The target is a GFA family protein from an unclassified Novosphingobium. Its site is a largely nonpolar surface formed by strands and neighboring loops, and the binder designed against it is a nanobody.

Target sequence: MATARCSCGQLSLEVEGEPVLNALCHCSDCRRRTGSAFGWQAYFLEAQVSPPSGQSKARSVPVAEPQTRHFCTECGTTLWWTQGLGPGLIGVPGGAFEANALEEPNASYRDENRCSWLSIPGGWTVYP

Starting nanobody: EVQLVESGGGLVQAGGSLRLSCVASGIDLSKHVMAWYRQPPGNERDWVATIAGGYTQYADSVKGRFTVSRDNAKNTLYLQMNSLEPEDTATYYCWDFPGNIWGQGTLVTVSS

Computed backbone of the complex, before any changes:
């Protein structure tokens, strides 16, 4: 059992087991939405996720594959998202967990867009 | 490039069984979320089943009759369909997440 929390702590989400997909994405949307060099995306099936605690709002976002992003009403942290395809699939930012609470990611997506000063571990699967 | 190729569709009598295959290339499907969808004639695609990691999920209409599985050594996704009904008639597609890649589909026709 691991807990993801928003920046202020009032919104939280508990997960069981390992993420079914655990990767970094270097696309421009992921960099813009996070304000970081990449998006760390941990996906869980709905059965792995407990009902959230705290107050959230939802916003539909028209990206390449439309998403519904759920964010903290107090601090604005996006704590999970869903999409129309793949029902029961919940995305959670890996950085919302305590350090080392999740296993290391094993894949790098849109890697051709990776910032030049960033290196990824050698055992990961790399996709352009 | 990522490609998904379905096969195993055909004509089958109601009550019968059929096994669909989806061979993946360009991805390691053991690290992806894989799903089956179906599109009945004249209708939209409906979700059927998902396999990811050690987890499977099924649409209520197929629970107990269909089983999704994969063979990681062959990079192949399967759908075992038992106790088929005419309402199962559809083109069946496999789908890859996060790539959002679809196969070309394989037609299953269930006669009464």
């Amino acid at each position: 059992m691991a807990t993801a929390r928003c920046s202020c702590g009032q919104l939280s989400l508990e997960v069981e087991g390992e993420p079914v997909l655990n990767a970094l994405c270097h696309c421009s949307d992921c960099r813009r939405r996070t304000g970081s060099a990449f998006g760390w995306q941990a996906y869980f099936l709905e059965a792995q996720v407990s009902p959230p605690s705290g107050q959230s709002k939802a916003r539909s976002v028209p990206v390449a594959e439309p998403q519904t992003r759920h964010f903290c009403t107090e601090c604005g942290t996006t704590l999970w998202w869903t999409q129309g395809l793949g029902p029961g699939l919940i995305g959670v930012p890996g950085g919302a967990f305590e350090a080392n609470a999740l296993e290391e990611p094993n894949a790098s997506y849109r890697d051709e867009n990776r910032c030049s000063w960033l290196s990824i571990p050698g055992g990961w699967t790399v996709y352009p | 490039e990522v490609q998904l190729v379905e096969s195993g569709g055909g004509l089958v009598q109601a009550g019968g069984s059929l096994r669909l295959s989806c061979v993946a290339s360009g991805i390691d499907l053991s690290k992806h979320v894989m799903a089956w969808y179906r599109q009945p004639p004249g209708n939209e695609r409906d979700w059927v089943a998902t396999i990811a990691g050690g987890y499977t999920q099924y649409a209520d209409s197929v629970k107990g009759r269909f089983t999704v599985s994969r063979d990681n050594a062959k990079n192949t996704l399967y759908l075992q369909m038992n106790s088929l009904e005419p309402e199962d008639t559809a083109t069946y597609y496999c789908w890859d997440f996060p790539g959002n890649i679809w196969g070309q589909g394989t037609l299953v026709t269930v006669s009464s």

The site includes target Val20, Leu21, Tyr43, Leu45, Leu89, Tyr109 and Tyr127 in strands, and a loop running from Gln83 to Gly88. Numbering is sequential along each chain and follows no antibody scheme. All structures and outcomes here are computed predictions, untested by experiment. Each design is compared with the parent sequence, meaning the best nanobody so far.

Q: In the binder's CDR2, Tyr55 rests against target Leu45 and Gln48, and Gln57 against target Leu45. What comes of alanine in place of Tyr55 and leucine in place of Gln57?

A: The design ranks about the same, and the parent sequence stays. Both new residues only graze the target, while binder Val33 gains contact with target Val20. The tyrosine ring appears dispensable here.

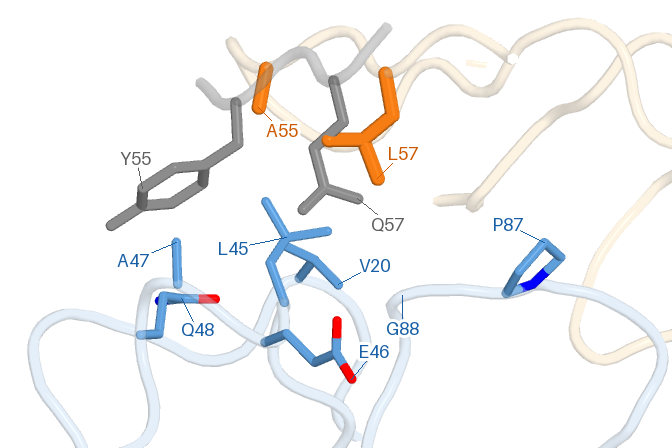
Alanine in place of Tyr55 and leucine in place of Gln57 near target Leu45, Gln48 and Pro87, with old side chains gray, new ones orange and target residues blue. The close-ups each come from a single predicted structure, whose polar contacts are dashed; some don't hold up in repeat predictions, and the text doesn't count them.

Q: Binder Gly99, in CDR3, makes no lasting contact with the target. How does leucine fare in its place?

A: It ranks far better and is carried forward. Leu99 lies against target Tyr109 and Tyr127, and binder Gln57 gains a hydrogen bond to the backbone of target Pro87. The leucine probably buries aromatic surface that glycine, having no side chain, leaves exposed.

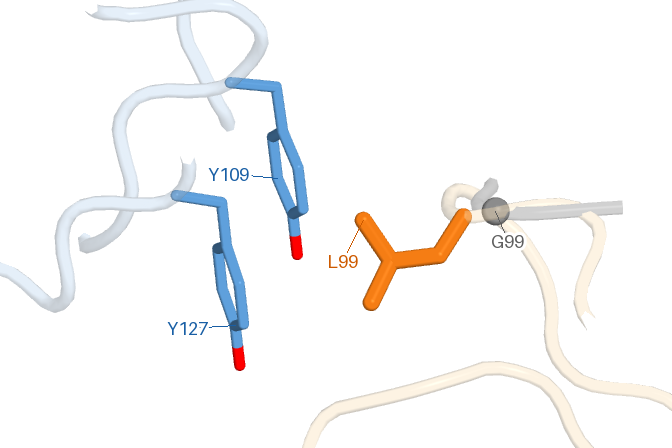
Leucine in place of Gly99, with target Tyr109 and Tyr127.

Q: Binder Gly26 skims target Tyr127, Lys31 skims target Val20 and Leu21, and Asn100 contacts and hydrogen-bonds to target Glu65. What follows from valine in place of Gly26, phenylalanine in place of Lys31 and lysine in place of Asn100?

A: This is a poorer predicted binder and is dropped. Val26 and Phe31 find no steady partner, and Lys100 leaves Glu65, merely brushing target Gln83. Binder Tyr37 also loses its hydrogen bond to the backbone of target Gly86. The lost polar contacts may explain the decline, though no single substitution can be blamed.

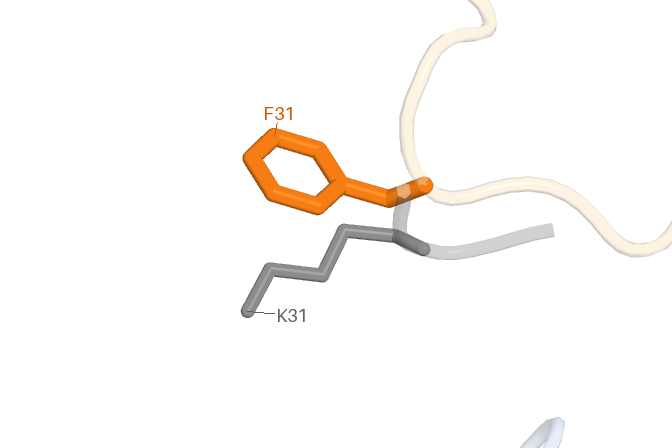
Phenylalanine in place of Lys31, with no target residue near enough to be drawn.

Q: Binder Phe97, in CDR3, sits among target Leu21, Tyr43 and Leu89. What does isoleucine do in its place?

A: It is predicted to diminish binding greatly and is not kept. Ile97 scarcely reaches Leu89, and the hydrogen bonds from binder His32 to target Tyr109 and from binder Gln57 to target Pro87 disappear. A short, branched side chain seemingly cannot fill the space of a flat ring, however hydrophobic it is.

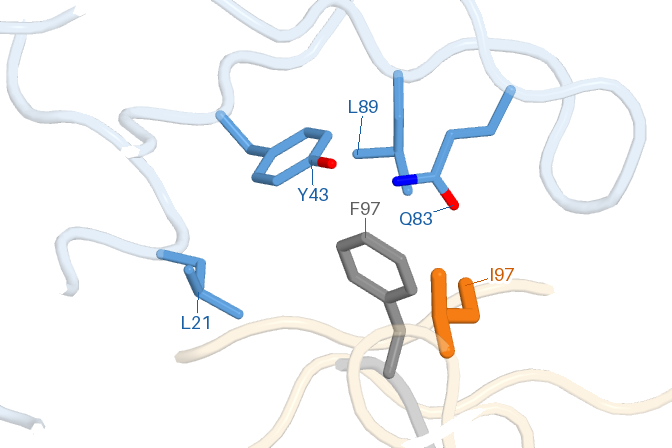
Isoleucine in place of Phe97, with target Leu21, Tyr43, Gln83 and Leu89.

Q: Consider aspartate in place of Gly26, which skims target Tyr127, glutamine in place of Phe97 in its nonpolar pocket, and isoleucine in place of Leu99 on target Tyr109 and Tyr127. How does the design rank?

A: It ranks far worse and is set aside. Asp26 has no steady contact. Gln97 keeps target Leu21 and hydrogen-bonds to Gln83 but gives up Tyr43 and Leu89, while Ile99 holds only Tyr127. Binder Ile27 and His32 lose tyrosine contacts too, so thinner packing in several places is the likely cost.

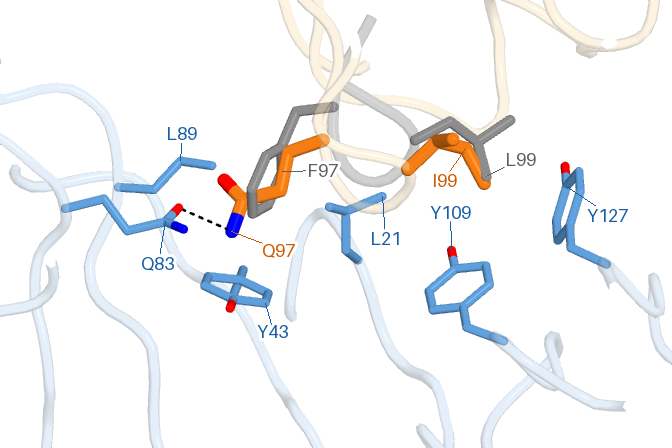
Glutamine in place of Phe97 and isoleucine in place of Leu99, with target Leu21, Tyr43, Gln83, Tyr109 and Tyr127.

Q: Binder Asp28 lightly touches target Tyr127, and Phe97 spans target Leu21, Tyr43 and Leu89. What about glutamate in place of Asp28 with leucine in place of Phe97?

A: The pair is computed to be strongly unfavorable, so the parent sequence stands. Glu28 remains at the margin, and Leu97 contacts only Tyr43. The underfilled pocket is the likelier cause, although the substitutions are not separated.

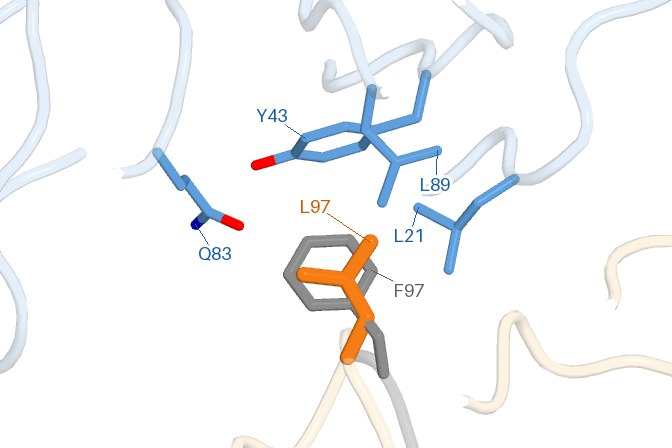
Leucine in place of Phe97, with target Leu21, Tyr43 and Leu89.

Q: Binder Ala52 rests on target Val20. What is the effect of leucine in place of Ala52, together with arginine in place of Phe97 in the nonpolar pocket?

A: The design ranks far worse and is discarded. No reliable bound arrangement emerges, so its contacts cannot be described. Burying a charge among nonpolar residues is generally costly, which may be the trouble here.

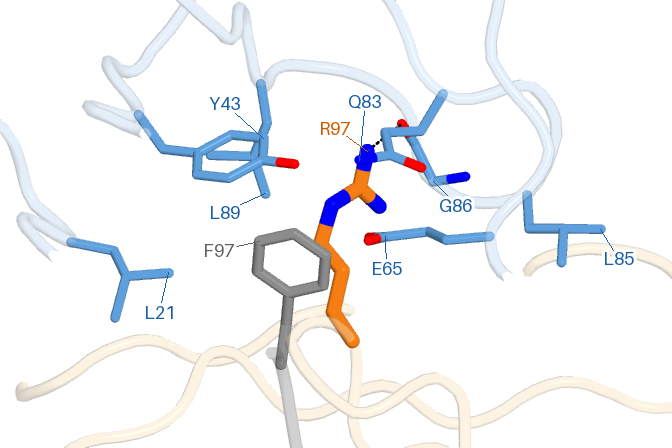
Arginine in place of Phe97, with target Leu21, Tyr43, Glu65, Gln83 and Leu89.

Q: Binder Gln57 touches target Leu45 and hydrogen-bonds to the Pro87 backbone, while binder Pro98 lies on target Leu21 and Tyr109. How do leucine in place of Gln57 and asparagine in place of Pro98 fare?

A: Together they are predicted to boost binding, and both enter the parent sequence. Leu57 keeps the Leu45 contact without the hydrogen bond. Asn98 keeps both of proline's partners and adds a hydrogen bond to Tyr109, which binder His32 releases. The new bond may help, as may a nonpolar neighbor for Leu45, but neither effect is isolated.

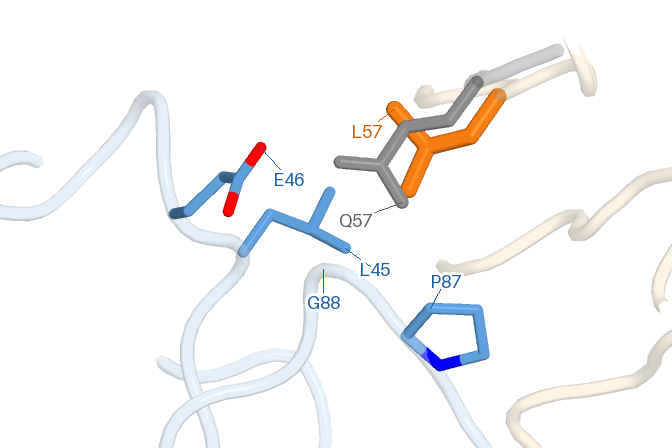
Leucine in place of Gln57, with target Leu45, Pro87 and Gly88.

Q: Binder Val33, in CDR1, contacts target Val20 and Leu89, while Gly53, in CDR2, has no steady partner. What happens with isoleucine in place of Val33 and lysine in place of Gly53?

A: Predicted binding is about unchanged, and the design is not adopted. Ile33 adds target Leu21, and Lys53 leans on Val20 and hydrogen-bonds to the backbone of target Pro19. Binder Tyr55 loses target Gln48. The contacts do not readily explain why these additions bring no gain.

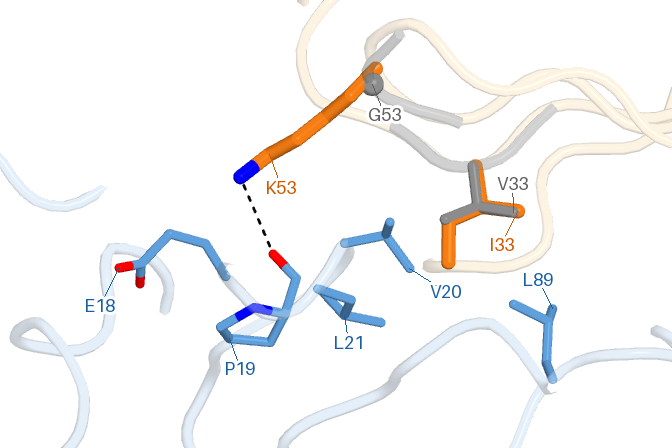
Isoleucine in place of Val33 and lysine in place of Gly53, with target Pro19, Val20, Leu21 and Leu89.

Q: Suppose isoleucine in place of Val33 and lysine in place of Gly53 are joined by serine in place of Tyr55, whose ring lies on target Leu45 and Gln48. What then?

A: This is a better predicted binder, and all three substitutions are carried forward. Ile33 and Lys53 make the contacts just described, Ser55 only grazes Leu45, and binder Leu57 gains target Gly88. Serine alone distinguishes this design from the previous one, so it helps in this setting, perhaps because removing the ring lets its neighbors settle.

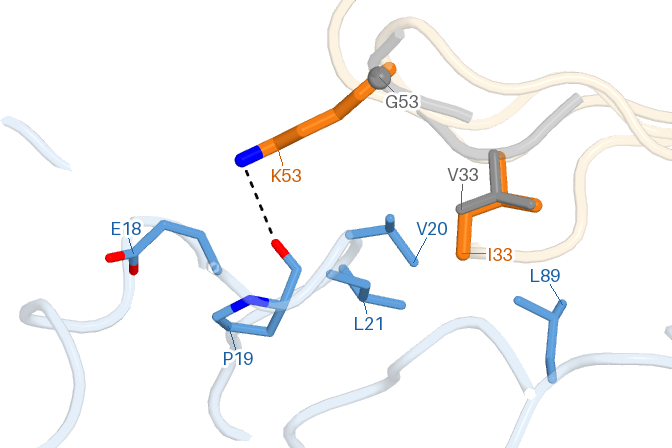
Isoleucine in place of Val33 and lysine in place of Gly53, beside target Glu18 through Leu21 and Leu89.

Q: Binder Ile33 covers target Val20, Leu21 and Leu89, Ala52 meets target Val20, and Leu57 meets target Leu45 and Gly88. What results from threonine in place of Ile33, leucine in place of Ala52 and isoleucine in place of Leu57?

A: The design ranks far worse and is dropped. The nanobody shifts on the target, and Thr33 retains only a faint touch on Leu21. Leu52 and Ile57 keep their predecessors' partners, so suspicion falls on the smaller, more polar threonine, though crowding by Leu52 could contribute.

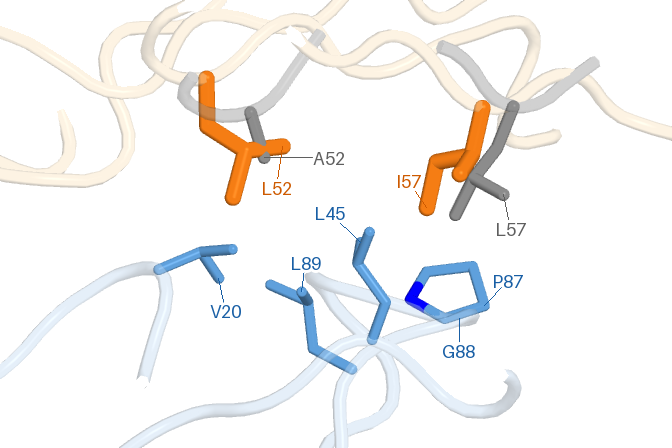
Isoleucine in place of Leu57 and leucine in place of Ala52, with target Val20, Leu45 and Gly88.

Q: Binder Phe97 now touches target Gln83 and Gly86 as well as Leu21, Tyr43 and Leu89. How does tryptophan fare in its place, alongside methionine in place of Ala52 on target Val20 and methionine in place of Asn98 on target Leu21 and Tyr109?

A: The combination is computed to be highly unfavorable and is not kept. Met52 adds target Leu45 and Leu89, but Trp97 holds only Tyr43 and Gln83, and Met98 lacks the hydrogen bond to Tyr109. Binder Asn100 loses its bond to target Glu65. The added bulk may disturb a close fit.

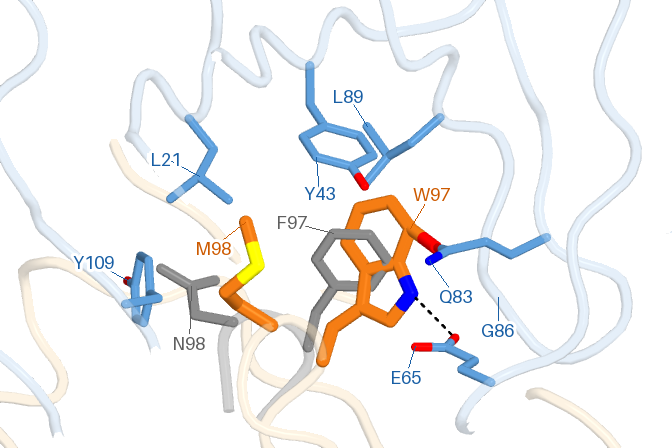
Tryptophan in place of Phe97 and methionine in place of Asn98, with target Leu21, Tyr43, Gln83 and Tyr109.

Q: What does serine alone do in place of Ile33, which lies against target Val20, Leu21 and Leu89?

A: It gives a much poorer predicted binder, so isoleucine stays. Ser33 hydrogen-bonds to the Val20 backbone but loses the nonpolar contacts. The nanobody moves, and its Tyr37 trades target Leu85 and Gly86 for Pro87. As the threonine design also suggests, a hydrophobic side chain here seems to hold the binder in position.

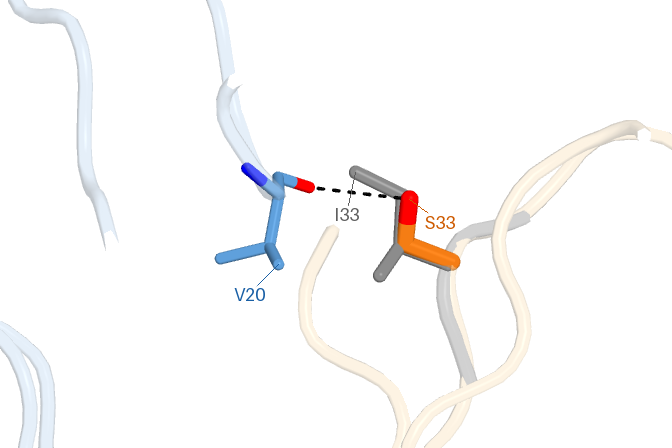
Serine in place of Ile33 near target Val20, with the old binder superimposed on the new pose.

Q: Binder Lys53 engages target Val20 and the Pro19 backbone, and binder Phe97 fills the pocket beside target Tyr43. What comes of tyrosine in place of Lys53 and methionine in place of Phe97?

A: They are predicted to diminish binding sharply, and neither is retained. Tyr53 keeps Val20 but loses the backbone bond, Met97 contacts only target Tyr43 and Leu89, and binder Asn100 loses its bond to target Glu65. Flexible methionine probably mimics the ring poorly, though either substitution may contribute.

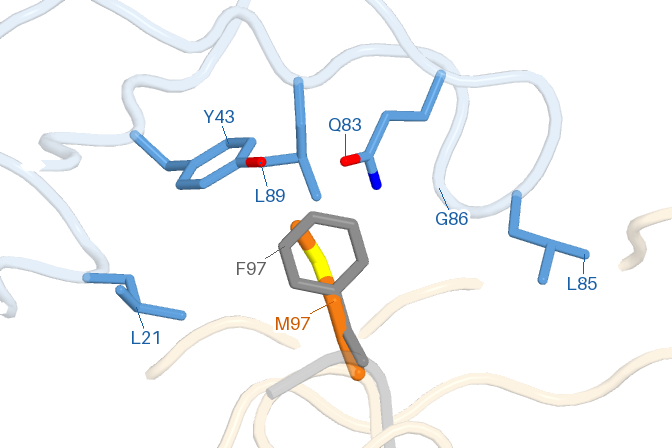
Methionine in place of Phe97, with target Leu21, Tyr43, Gln83 and Leu89.

Q: How does arginine compare in place of Lys53, which rests on target Val20 and hydrogen-bonds to the Pro19 backbone?

A: It is computed to be roughly neutral, and lysine remains. Arg53 makes the same contacts, suggesting that either long, positively charged hydrogen-bond donor serves.

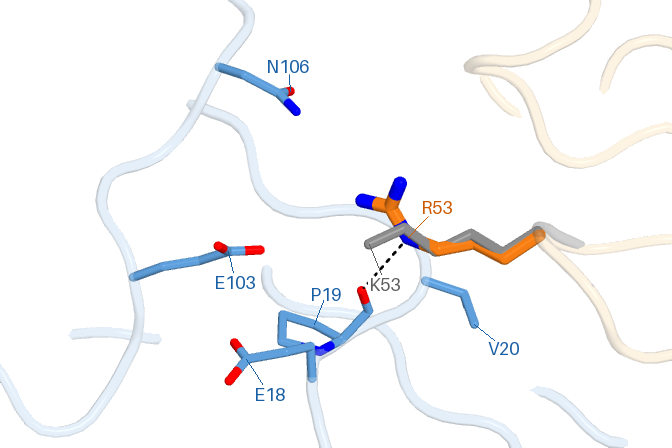
Arginine in place of Lys53, with target Glu18, Pro19 and Val20.

Q: Binder Ser55 grazes target Leu45, Phe97 occupies its pocket, and Leu99 covers target Tyr109 and Tyr127. What follows from asparagine in place of Ser55, tryptophan in place of Phe97 and lysine in place of Leu99?

A: The design ranks far worse and is set aside. Asn55 settles against Leu45, and Trp97 keeps target Leu21, Tyr43 and Leu89 but loses Gln83 and Gly86. Lys99 has no lasting contact. Uncovering the tyrosine pair and enlarging the ring plausibly both carry a cost.

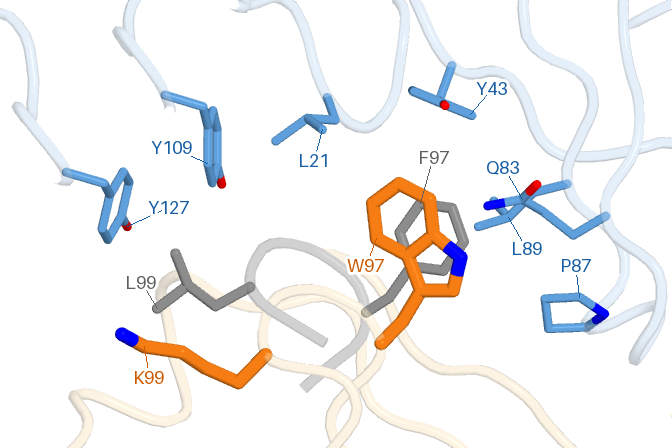
Tryptophan in place of Phe97 and lysine in place of Leu99, with target Leu21, Tyr43, Leu89, Tyr109 and Tyr127.

Q: Binder Phe97 contacts target Leu21, Tyr43, Gln83, Gly86 and Leu89. What is the effect of tyrosine in its place?

A: It ranks worse, so phenylalanine stays. Tyr97 keeps every partner except Gln83. The shared ring shape may explain why the loss is milder than with isoleucine, while the hydroxyl, which gains no hydrogen bond to the target, may be awkward to bury.

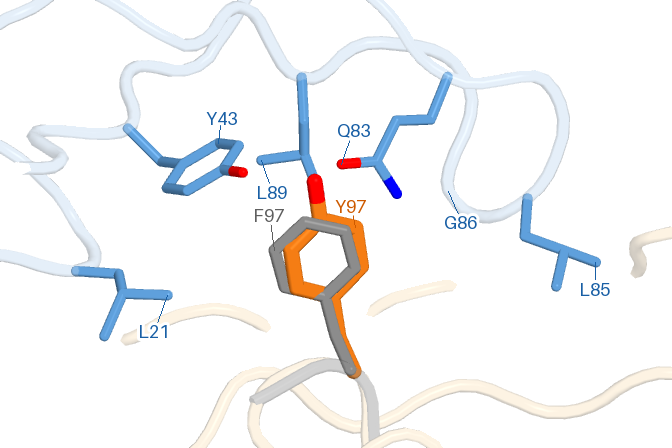
Tyrosine in place of Phe97, with target Leu21, Tyr43, Gln83, Gly86 and Leu89.

Q: Binder Leu57 touches target Leu45 and Gly88. How does phenylalanine fare in its place, paired with leucine in place of the pocket-filling Phe97?

A: The result is a far poorer predicted binder and is not adopted. Phe57 keeps only Leu45, and Leu97 again reaches only target Tyr43. Binder Tyr37 gains a hydrogen bond to the backbone of target Leu85, while binder Asn100 loses its bond to target Glu65. As in the earlier Leu97 design, a poorly filled pocket is the likely cause.

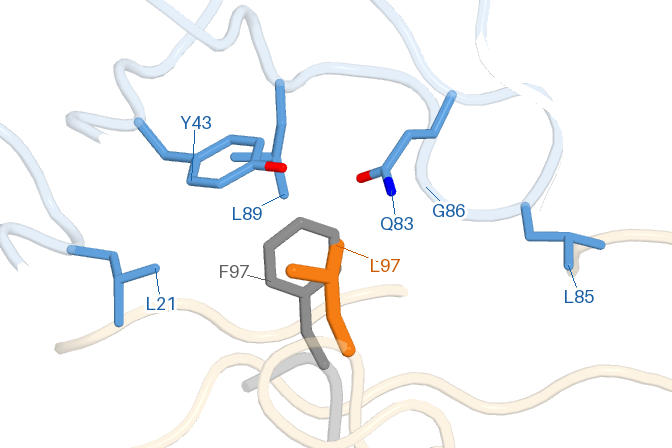
Leucine in place of Phe97, with target Leu21, Tyr43, Leu85 and Leu89.

The best design overall combines isoleucine in place of Val33, lysine in place of Gly53, serine in place of Tyr55, leucine in place of Gln57, asparagine in place of Pro98 and leucine in place of Gly99. It ranks far better than the starting nanobody, and its interface is predicted with confidence.

Final sequence: EVQLVESGGGLVQAGGSLRLSCVASGIDLSKHIMAWYRQPPGNERDWVATIAKGSTLYADSVKGRFTVSRDNAKNTLYLQMNSLEPEDTATYYCWDFNLNIWGQGTLVTVSS

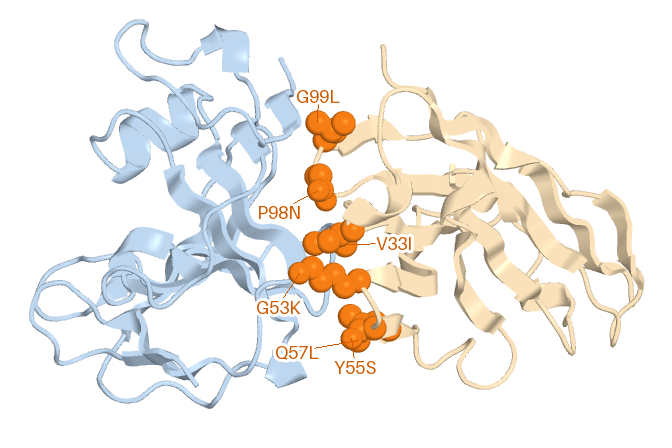
The final complex, with the target pale blue, the binder pale orange and side chains that differ from the start as orange spheres.

Against this target, the predictions favor a closely fitted hydrophobic center. Binder position 97 calls for phenylalanine, set among target Leu21, Tyr43 and Leu89. Position 99 favors leucine across target Tyr109 and Tyr127, and position 33 a branched nonpolar residue, isoleucine or valine, against target Val20 and Leu89. Binder Tyr37, Trp47, Trp95 and Trp102 hold the target loop from Leu85 to Pro87, though no design varies them.

Around that center, the favored binder has hydrogen bonds from Asn98 to target Tyr109, from Asn100 to target Glu65, and from lysine or arginine at 53 to the target Pro19 backbone. It also has small residues at 52 and 55 and leucine at 57. These preferences come mostly from combined substitutions and are less certain. The predictions argue against replacing Phe97, even with another aromatic residue, against small polar residues at 33 and, more tentatively, against a charge at 99.